Biochemist: A tryptophan sits just before the cysteine pair of our target, thioredoxin from Iamiaceae, and a 66-residue minibinder is modelled against it.

The target sequence is: MHTPTTAHPSVRVLDEASFDEVVAAPDLPVLVDFWATWCGPCAPMADVLEAFAAAEAGRVVVASVDIDAHPGLARRFEVMSAPTLLLFVDGRPEGRWVGARGPGRLREDLAPHLARG

The starting binder is: RYYDEEFLGRLRFRGREYEYYVFEYREKYAYVVLWDVNDDDEYYFRIDRDELPYLEDIFRDFLALQ

Predicted complex (target, then binder):
């Protein structure tokens, strides 16, 4: 049996090769955190998203993109500020939230998009 | 608040007041924070130095998309 070394991360790290495949998956909405190392609130936001991903497992896929490593993705989705959260449903952007937020506000923002799970 | 940062300017947009500061210059980039004074919200950007003269316009376009 093969077990990946990072078998338990709740947030998937994306690159340009994996991005379209993951966000186009038909089963669940995909929430993508566009972040950067120079962005002070990005590290705490990543912690919030890890907990959110675990709590909402089976209802949403949570992923992240480093915008310095993947500037083409940032340009494609007009991500000008970090952090920016984009929600994809069937590969289409359906929600956009700019700036860091705590767990309560994150849950409120996403609740309308996670109905019936 | 931003004691180690250089004040670049301020703007008003839809009744809200913003200030913006550079907190790091590196090679061709300036790293800038846009602060919503009213809500104490912060937005972080990497800006080409060539675009600094247009920074107010960049921020107005950004805020219009929110």
């Amino acid at each position: 049996m093969h077990t990946p070394t990072t078998a338990h991360p709740s947030v998937r790290v994306l690159d340009e090769a994996s991005f379209d495949e993951v966000v186009a998956a038909p089963d669940l909405p995909v929430l993508v955190d566009f972040w950067a190392t120079w962005c002070g609130p990005c590290a705490p936001m990543a912690d919030v998203l890890e907990a959110f991903a675990a709590a909402e497992a089976g209802r949403v896929v949570v992923a992240s993109v480093d915008i310095d490593a993947h500037p083409g993705l940032a340009r494609r989705f007009e991500v000008m500020s970090a952090p920016t959260l984009l929600l994809f449903v069937d590969g289409r952007p359906e929600g956009r939230w700019v700036g860091a937020r705590g767990p309560g506000r994150l849950r409120e923002d996403l609740a309308p998009h996670l109905a019936r799970g | 608040r931003y004691y180690d940062e250089e004040f670049l300017g301020r703007l008003r947009f839809r009744g809200r007041e913003y200030e913006y500061y550079v907190f790091e210059y590196r090679e061709k980039y300036a790293y800038v924070v846009l602060w919503d004074v009213n809500d104490d919200d912060e937005y972080y950007f990497r800006i080409d130095r060539d675009e600094l003269p247009y920074l107010e316009d960049i921020f107005r376009d950004f805020l219009a998309l929110q």

How do they meet?

Structural biologist: The structures and binding effects here are all predicted, not measured. That tryptophan, target Trp38, touches binder Tyr31 on strand 3, and Tyr44 and Arg46 on strand 4. Tyr44 also lies against target Cys39 and Pro41, and its backbone hydrogen-bonds to target Ser81 and Ala82. Binder Phe45 and Phe62 cover target Met80 and Ser81, while binder Tyr43, Phe62 and Gln66 meet target Val98.

Biochemist: For predicted binding, is Arg46→Gly + Ile58→Lys an upgrade or a downgrade?

Structural biologist: A large downgrade, with no reliable placement of the binder. Glycine cannot supply Arg46's packing on target Trp38 or its salt bridge to Asp68. Lysine also adds charge to the binder's helix near target Met80, so either replacement could be responsible.

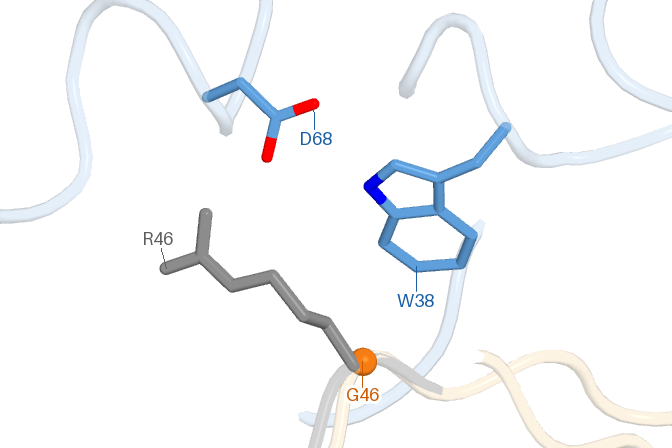
Arg46→Gly beside target Trp38 and Asp68, with the old side chain gray, the new orange and target residues blue. Throughout, dashed lines are the polar contacts of just the one model drawn; the discussion ignores those that don't recur across predictions.

Biochemist: With Phe23→Met + Tyr43→Ile, would modelled binding get stronger?

Structural biologist: No, it is predicted to weaken greatly. Phe23, on strand 2, only grazes target Trp38, while Tyr43 rests on Val98. Losing their rings may remove support, but the new complex is too uncertain to tell.

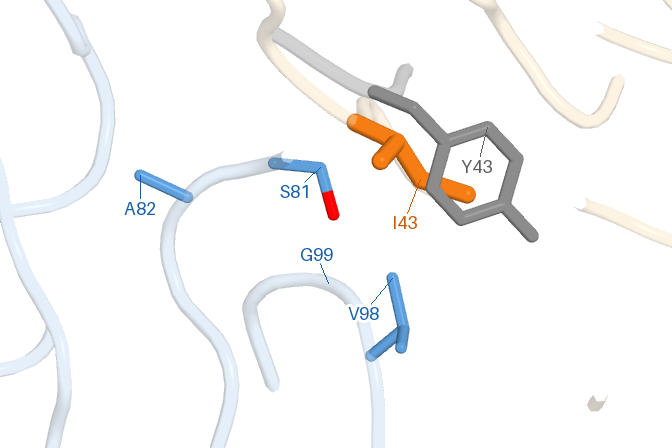
Tyr43→Ile near target Val98 and Gly99.

Biochemist: Should Tyr31→Gln + Gln66→Glu go into affinity maturation?

Structural biologist: No; the pair seems to undermine predicted binding. Gln31 still touches target Trp38, and the terminal Glu66 keeps target Val98 while gaining a salt bridge to Arg96. That bridge may not repay the cost of desolvating polar groups.

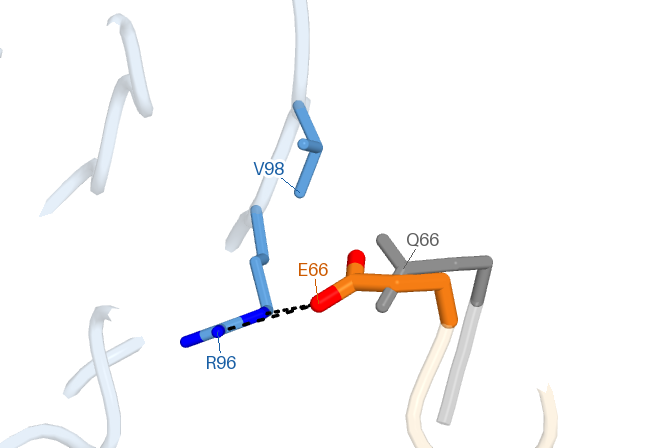
Gln66→Glu beside target Arg96 and Val98.

Biochemist: Does Tyr31→Phe + Arg46→Lys reduce predicted binding?

Structural biologist: No, computed binding increases, and this candidate becomes the running best. Both residues still contact target Trp38, and lysine keeps the salt bridge to Asp68. The ring and positive charge survive, but these unchanged contacts explain neither the gain nor which replacement supplies it.

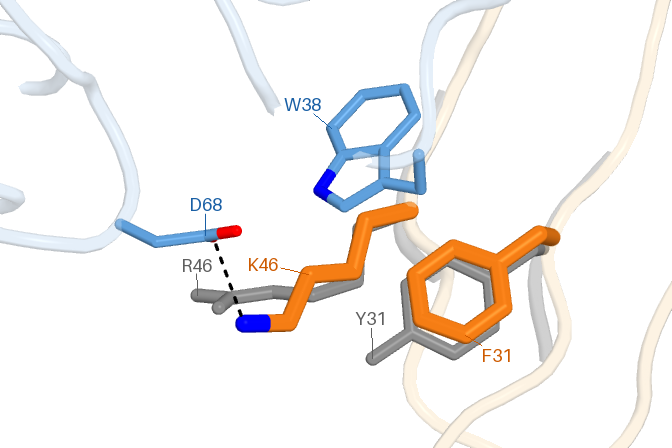
Tyr31→Phe + Arg46→Lys with target Trp38 and Asp68.

Biochemist: Building on that, characterise the outcome of Phe31→Asn + Tyr43→Asn.

Structural biologist: Severely impaired binding is predicted, and the binder finds no dependable position. Small polar amides probably cannot stand in for the rings covering target Trp38 and Val98.

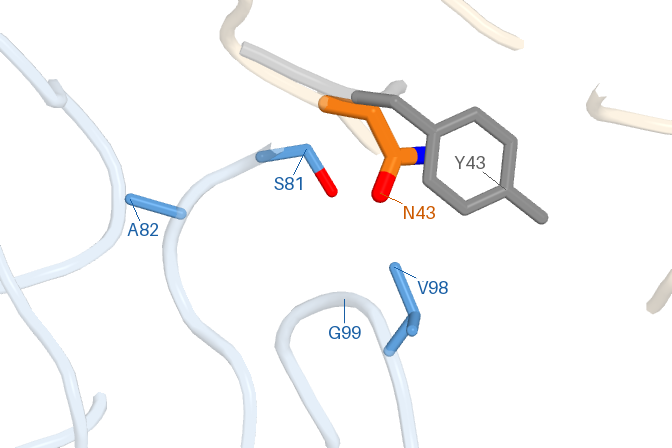
Tyr43→Asn near target Val98 and Gly99.

Biochemist: Is Ile58→Arg + Phe62→Leu enhancing, neutral or detrimental?

Structural biologist: Strongly detrimental to computed affinity. Arg58, like isoleucine, merely brushes target Met80. Leu62 keeps Met80 but loses phenylalanine's reach to target Ser81 and Val98, suggesting that the helix needs the ring to span this patch.

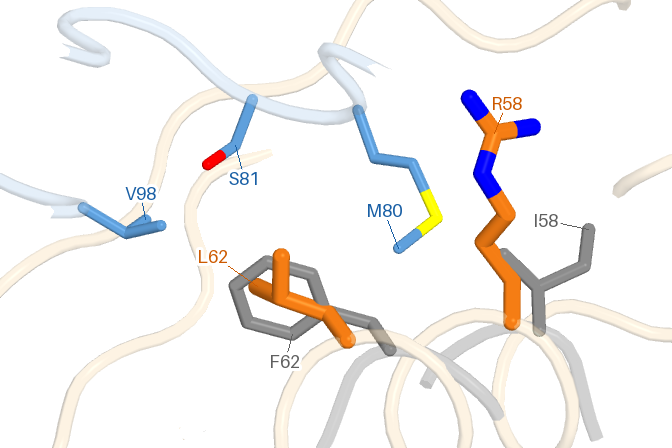
Ile58→Arg + Phe62→Leu with target Met80, Ser81 and Val98.

Biochemist: Is Tyr43→Leu + Tyr44→Arg an upgrade or a downgrade?

Structural biologist: A large predicted downgrade. Leu43 still meets target Val98. Arg44 retains the backbone hydrogen bonds and target Trp38 and Pro41, but loses Cys39. A charge may suit that largely nonpolar surface poorly.

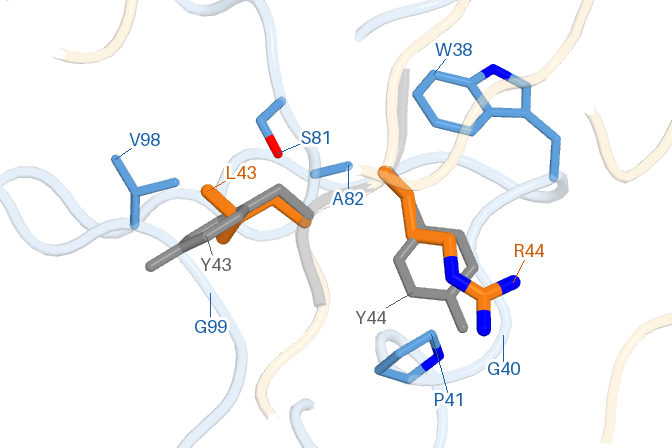
Tyr43→Leu + Tyr44→Arg with target Trp38, Pro41 and Val98.

Biochemist: If the binder carried Phe31→Met + Phe45→Trp, would predicted binding strengthen?

Structural biologist: No, it is expected to weaken sharply. There is no trustworthy arrangement to inspect, but tryptophan may crowd target Met80 and Ser81, and flexible methionine may cover target Trp38 less well than a ring.

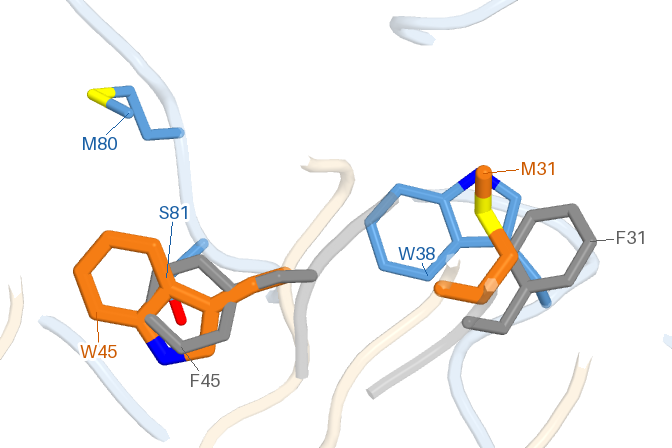
Phe31→Met + Phe45→Trp with target Trp38, Met80 and Ser81.

Biochemist: Should Phe31→Leu + Leu65→Ile be carried forward?

Structural biologist: No; it seems to lower modelled affinity. Leu31 stays against target Trp38, though without an aromatic face, which may matter. In the helix, Leu65 has no consistent partner, and isoleucine only skims target Glu78.

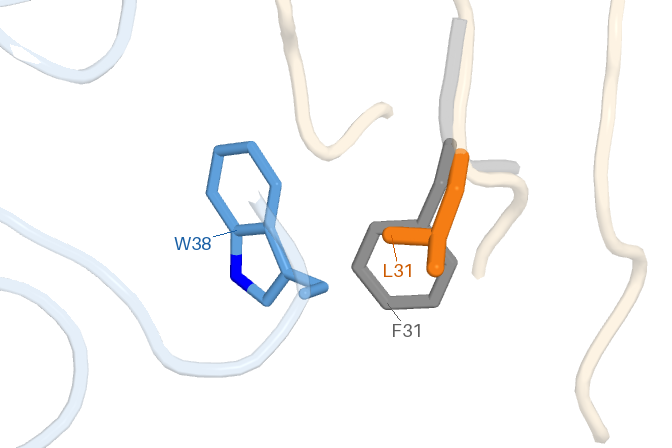
Phe31→Leu beside target Trp38.

Biochemist: Does Phe31→Trp + Tyr43→Trp reduce computed binding?

Structural biologist: Yes, the predicted drop is large. Packing on target Trp38 and Val98 persists, and Trp43 even adds a hydrogen bond to the Val98 backbone. The contacts don't explain the loss; excess bulk is one possibility.

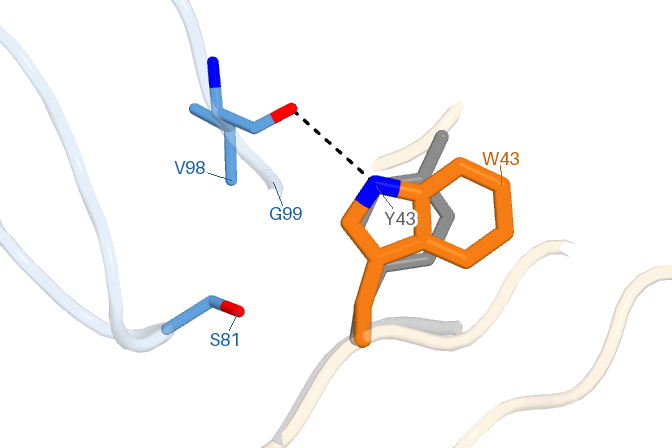
Tyr43→Trp near target Ser81, Val98 and Gly99.

Biochemist: Characterise the outcome of Tyr44→Phe + Phe45→Val.

Structural biologist: Impaired binding, by prediction. Both positions keep their partners, and binder Ile58 and Phe59 now settle against target Met80. Those additions may not make up for a smaller side chain at 45 or the missing hydroxyl at 44.

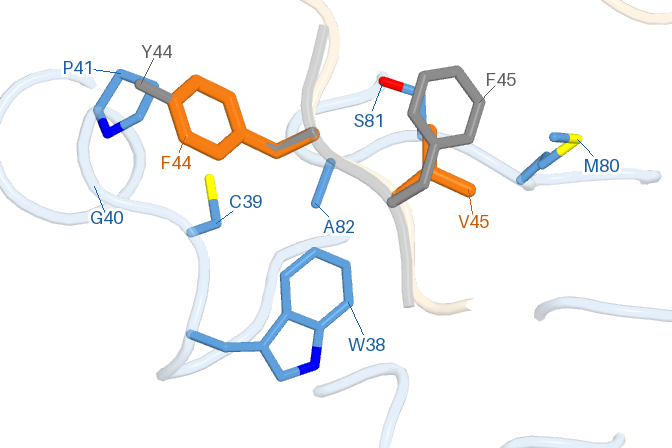
Tyr44→Phe + Phe45→Val with target Trp38, Pro41, Met80 and Ser81.

Biochemist: How would you classify Phe62→Ala + Leu65→Phe?

Structural biologist: Highly detrimental to predicted affinity. Phe65 gains target Glu78, Met80 and Arg96, but Ala62 loses target Ser81 and Val98, and binder Tyr44 loses its hydrogen bond to Ser81. A ring farther along the helix apparently cannot substitute for Phe62.

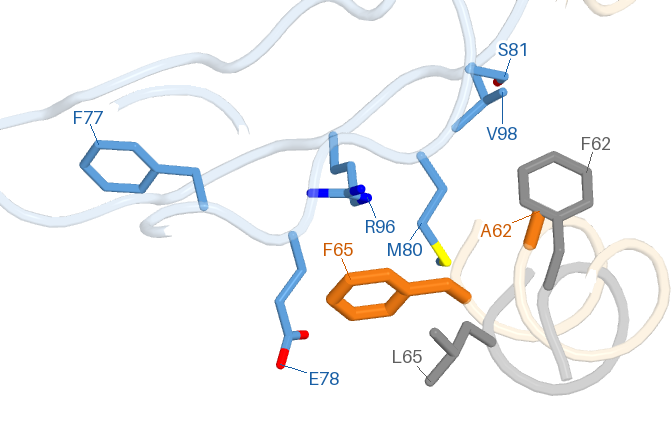
Phe62→Ala + Leu65→Phe with target Glu78, Met80, Arg96 and Val98.

Biochemist: Is Phe31→Tyr + Tyr44→Asn a step up or down?

Structural biologist: A step down in modelled binding. Both residues touch target Trp38 and the backbone hydrogen bonds remain, but Asn44 lets go of target Cys39 and Pro41, presumably because it is shorter.

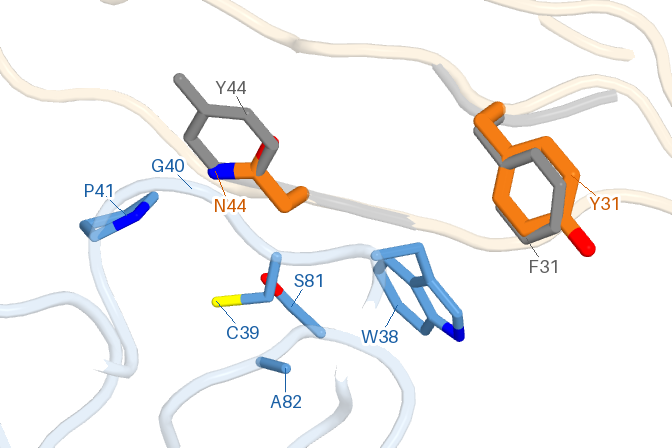
Phe31→Tyr + Tyr44→Asn with target Trp38, Cys39 and Pro41.

Biochemist: Would Phe31→Tyr + Tyr44→Trp strengthen predicted binding?

Structural biologist: No, computed binding weakens. Trp44 keeps tyrosine's contacts and adds target Gly40, so broader coverage is no guarantee. Tyr31, still on target Trp38, could account for some or all of the decline.

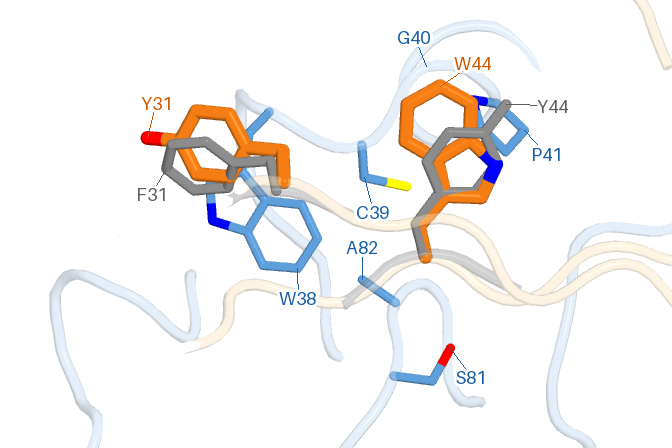
Phe31→Tyr + Tyr44→Trp with target Trp38, Gly40 and Pro41.

Biochemist: Does Tyr43→Thr + Phe62→Met belong in affinity maturation?

Structural biologist: No; it seems to undermine predicted binding severely, leaving the docking uncertain. Both original rings lean on target Val98, so this candidate may strip that patch of cover from strand and helix together.

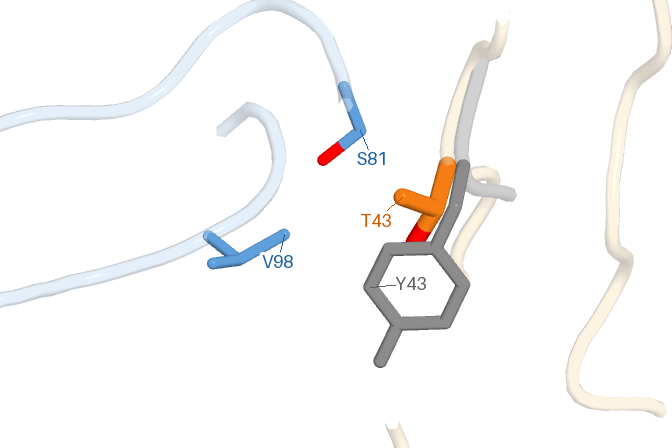
Tyr43→Thr near target Ser81 and Val98.

Biochemist: Does Phe31→Tyr + Tyr44→Leu reduce modelled binding?

Structural biologist: Yes, a steep fall is predicted, although contacts with target Trp38, Cys39 and Pro41 persist, as do the backbone bonds. The Asn44 and Trp44 candidates also carry Tyr31 and lose less, which implicates leucine for reasons the contacts don't reveal.

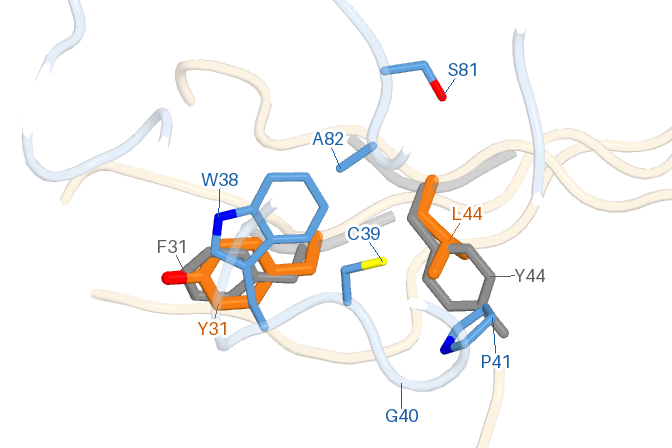
Phe31→Tyr + Tyr44→Leu with target Trp38, Cys39 and Pro41.

Biochemist: Characterise the outcome of Asp50→Ser + Phe59→Leu.

Structural biologist: Greatly impaired binding is predicted. Neither loop position 50 nor helix position 59 touches the target consistently, before or after. The cause might lie in the binder's own fold.

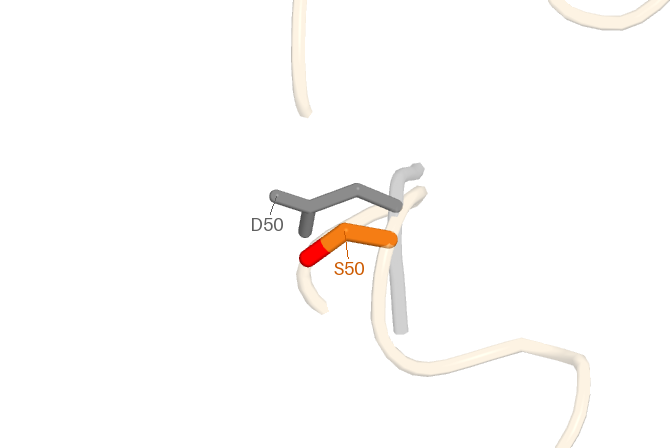
Asp50→Ser, with no target residue near enough to draw.

Biochemist: Classify Asp61→Arg + Gln66→Asn: enhancing, neutral or detrimental?

Structural biologist: Enhancing for predicted affinity, making this the running best. Gln66 only grazes target Val98 in the preceding best, whereas Asn66 packs against Val98 and Arg96 and hydrogen-bonds to the latter. Position 61, previously without a steady partner, now brushes target Met80. Binder Leu65 gains target Glu78 and Arg96, though Tyr44 loses its bond to target Ser81. The helix end seems better seated, but neither replacement can take sole credit.

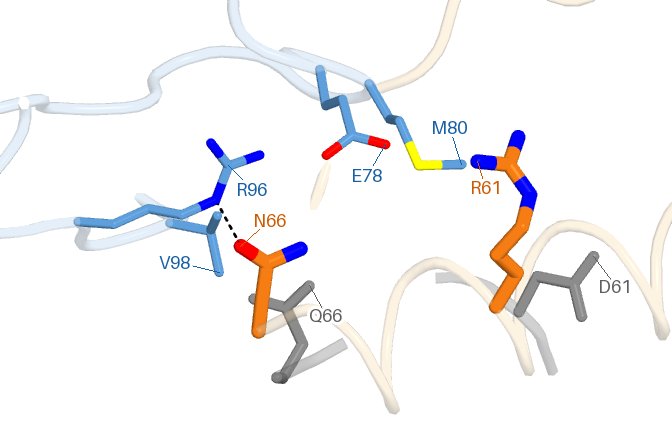
Asp61→Arg + Gln66→Asn with target Glu78, Met80, Arg96 and Val98.

Biochemist: From there, is Lys46→Arg + Asn66→Gln an upgrade or a downgrade?

Structural biologist: A predicted downgrade. Arg46 keeps target Trp38 and Asp68, and Tyr44 regains its bond to target Ser81, but binder positions 65 and 66 both lose target Arg96. The shorter amide may fit there better, though the change at 46 could contribute.

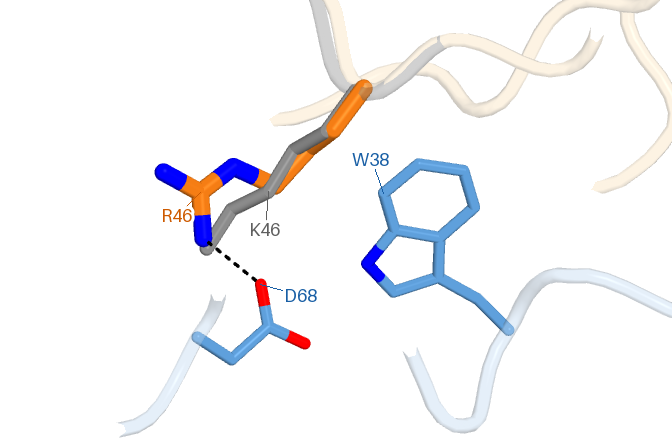
Lys46→Arg beside target Trp38 and Asp68.

Biochemist: Which candidate is best overall?

Structural biologist: The one carrying Tyr31→Phe + Arg46→Lys + Asp61→Arg + Gln66→Asn, predicted to bind far better than the start. Its confidently modelled interface also includes a salt bridge from binder Asp41 to target Arg105.

Its sequence is: RYYDEEFLGRLRFRGREYEYYVFEYREKYAFVVLWDVNDDDEYYFKIDRDELPYLEDIFRRFLALN

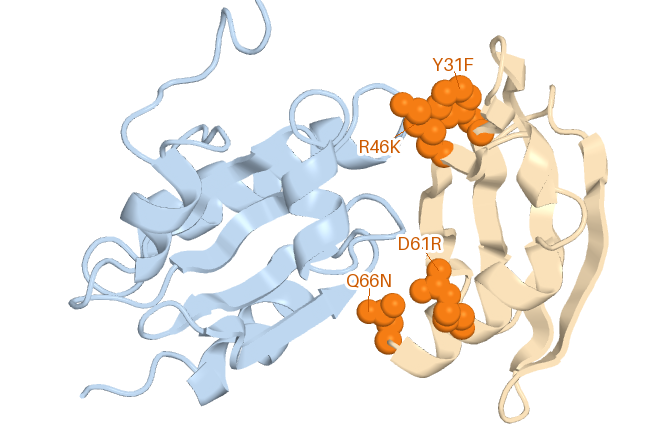
The whole final complex, target pale blue and binder pale orange, with side chains that differ from the start as orange spheres.

Biochemist: What does this target want from a binder?

Structural biologist: The predictions favor a strand bonded backbone to backbone with target Ala82 and surrounded by aromatic rings: binder Phe31 and Tyr44 on target Trp38, and binder Tyr43, Phe45 and Phe62 across target Met80, Ser81 and Val98. At the edges, they favor a positive Lys46 facing target Asp68, and Leu65 and the short amide of Asn66 against target Arg96, accompanied by binder Arg61.

Because the replacements come in pairs, individual preferences remain inferences. Still, the predictions argue against swapping those rings for aliphatic or polar side chains, enlarging them to tryptophan, or assuming that binder residues without steady target contacts, such as Asp50 and Phe59, are free to change.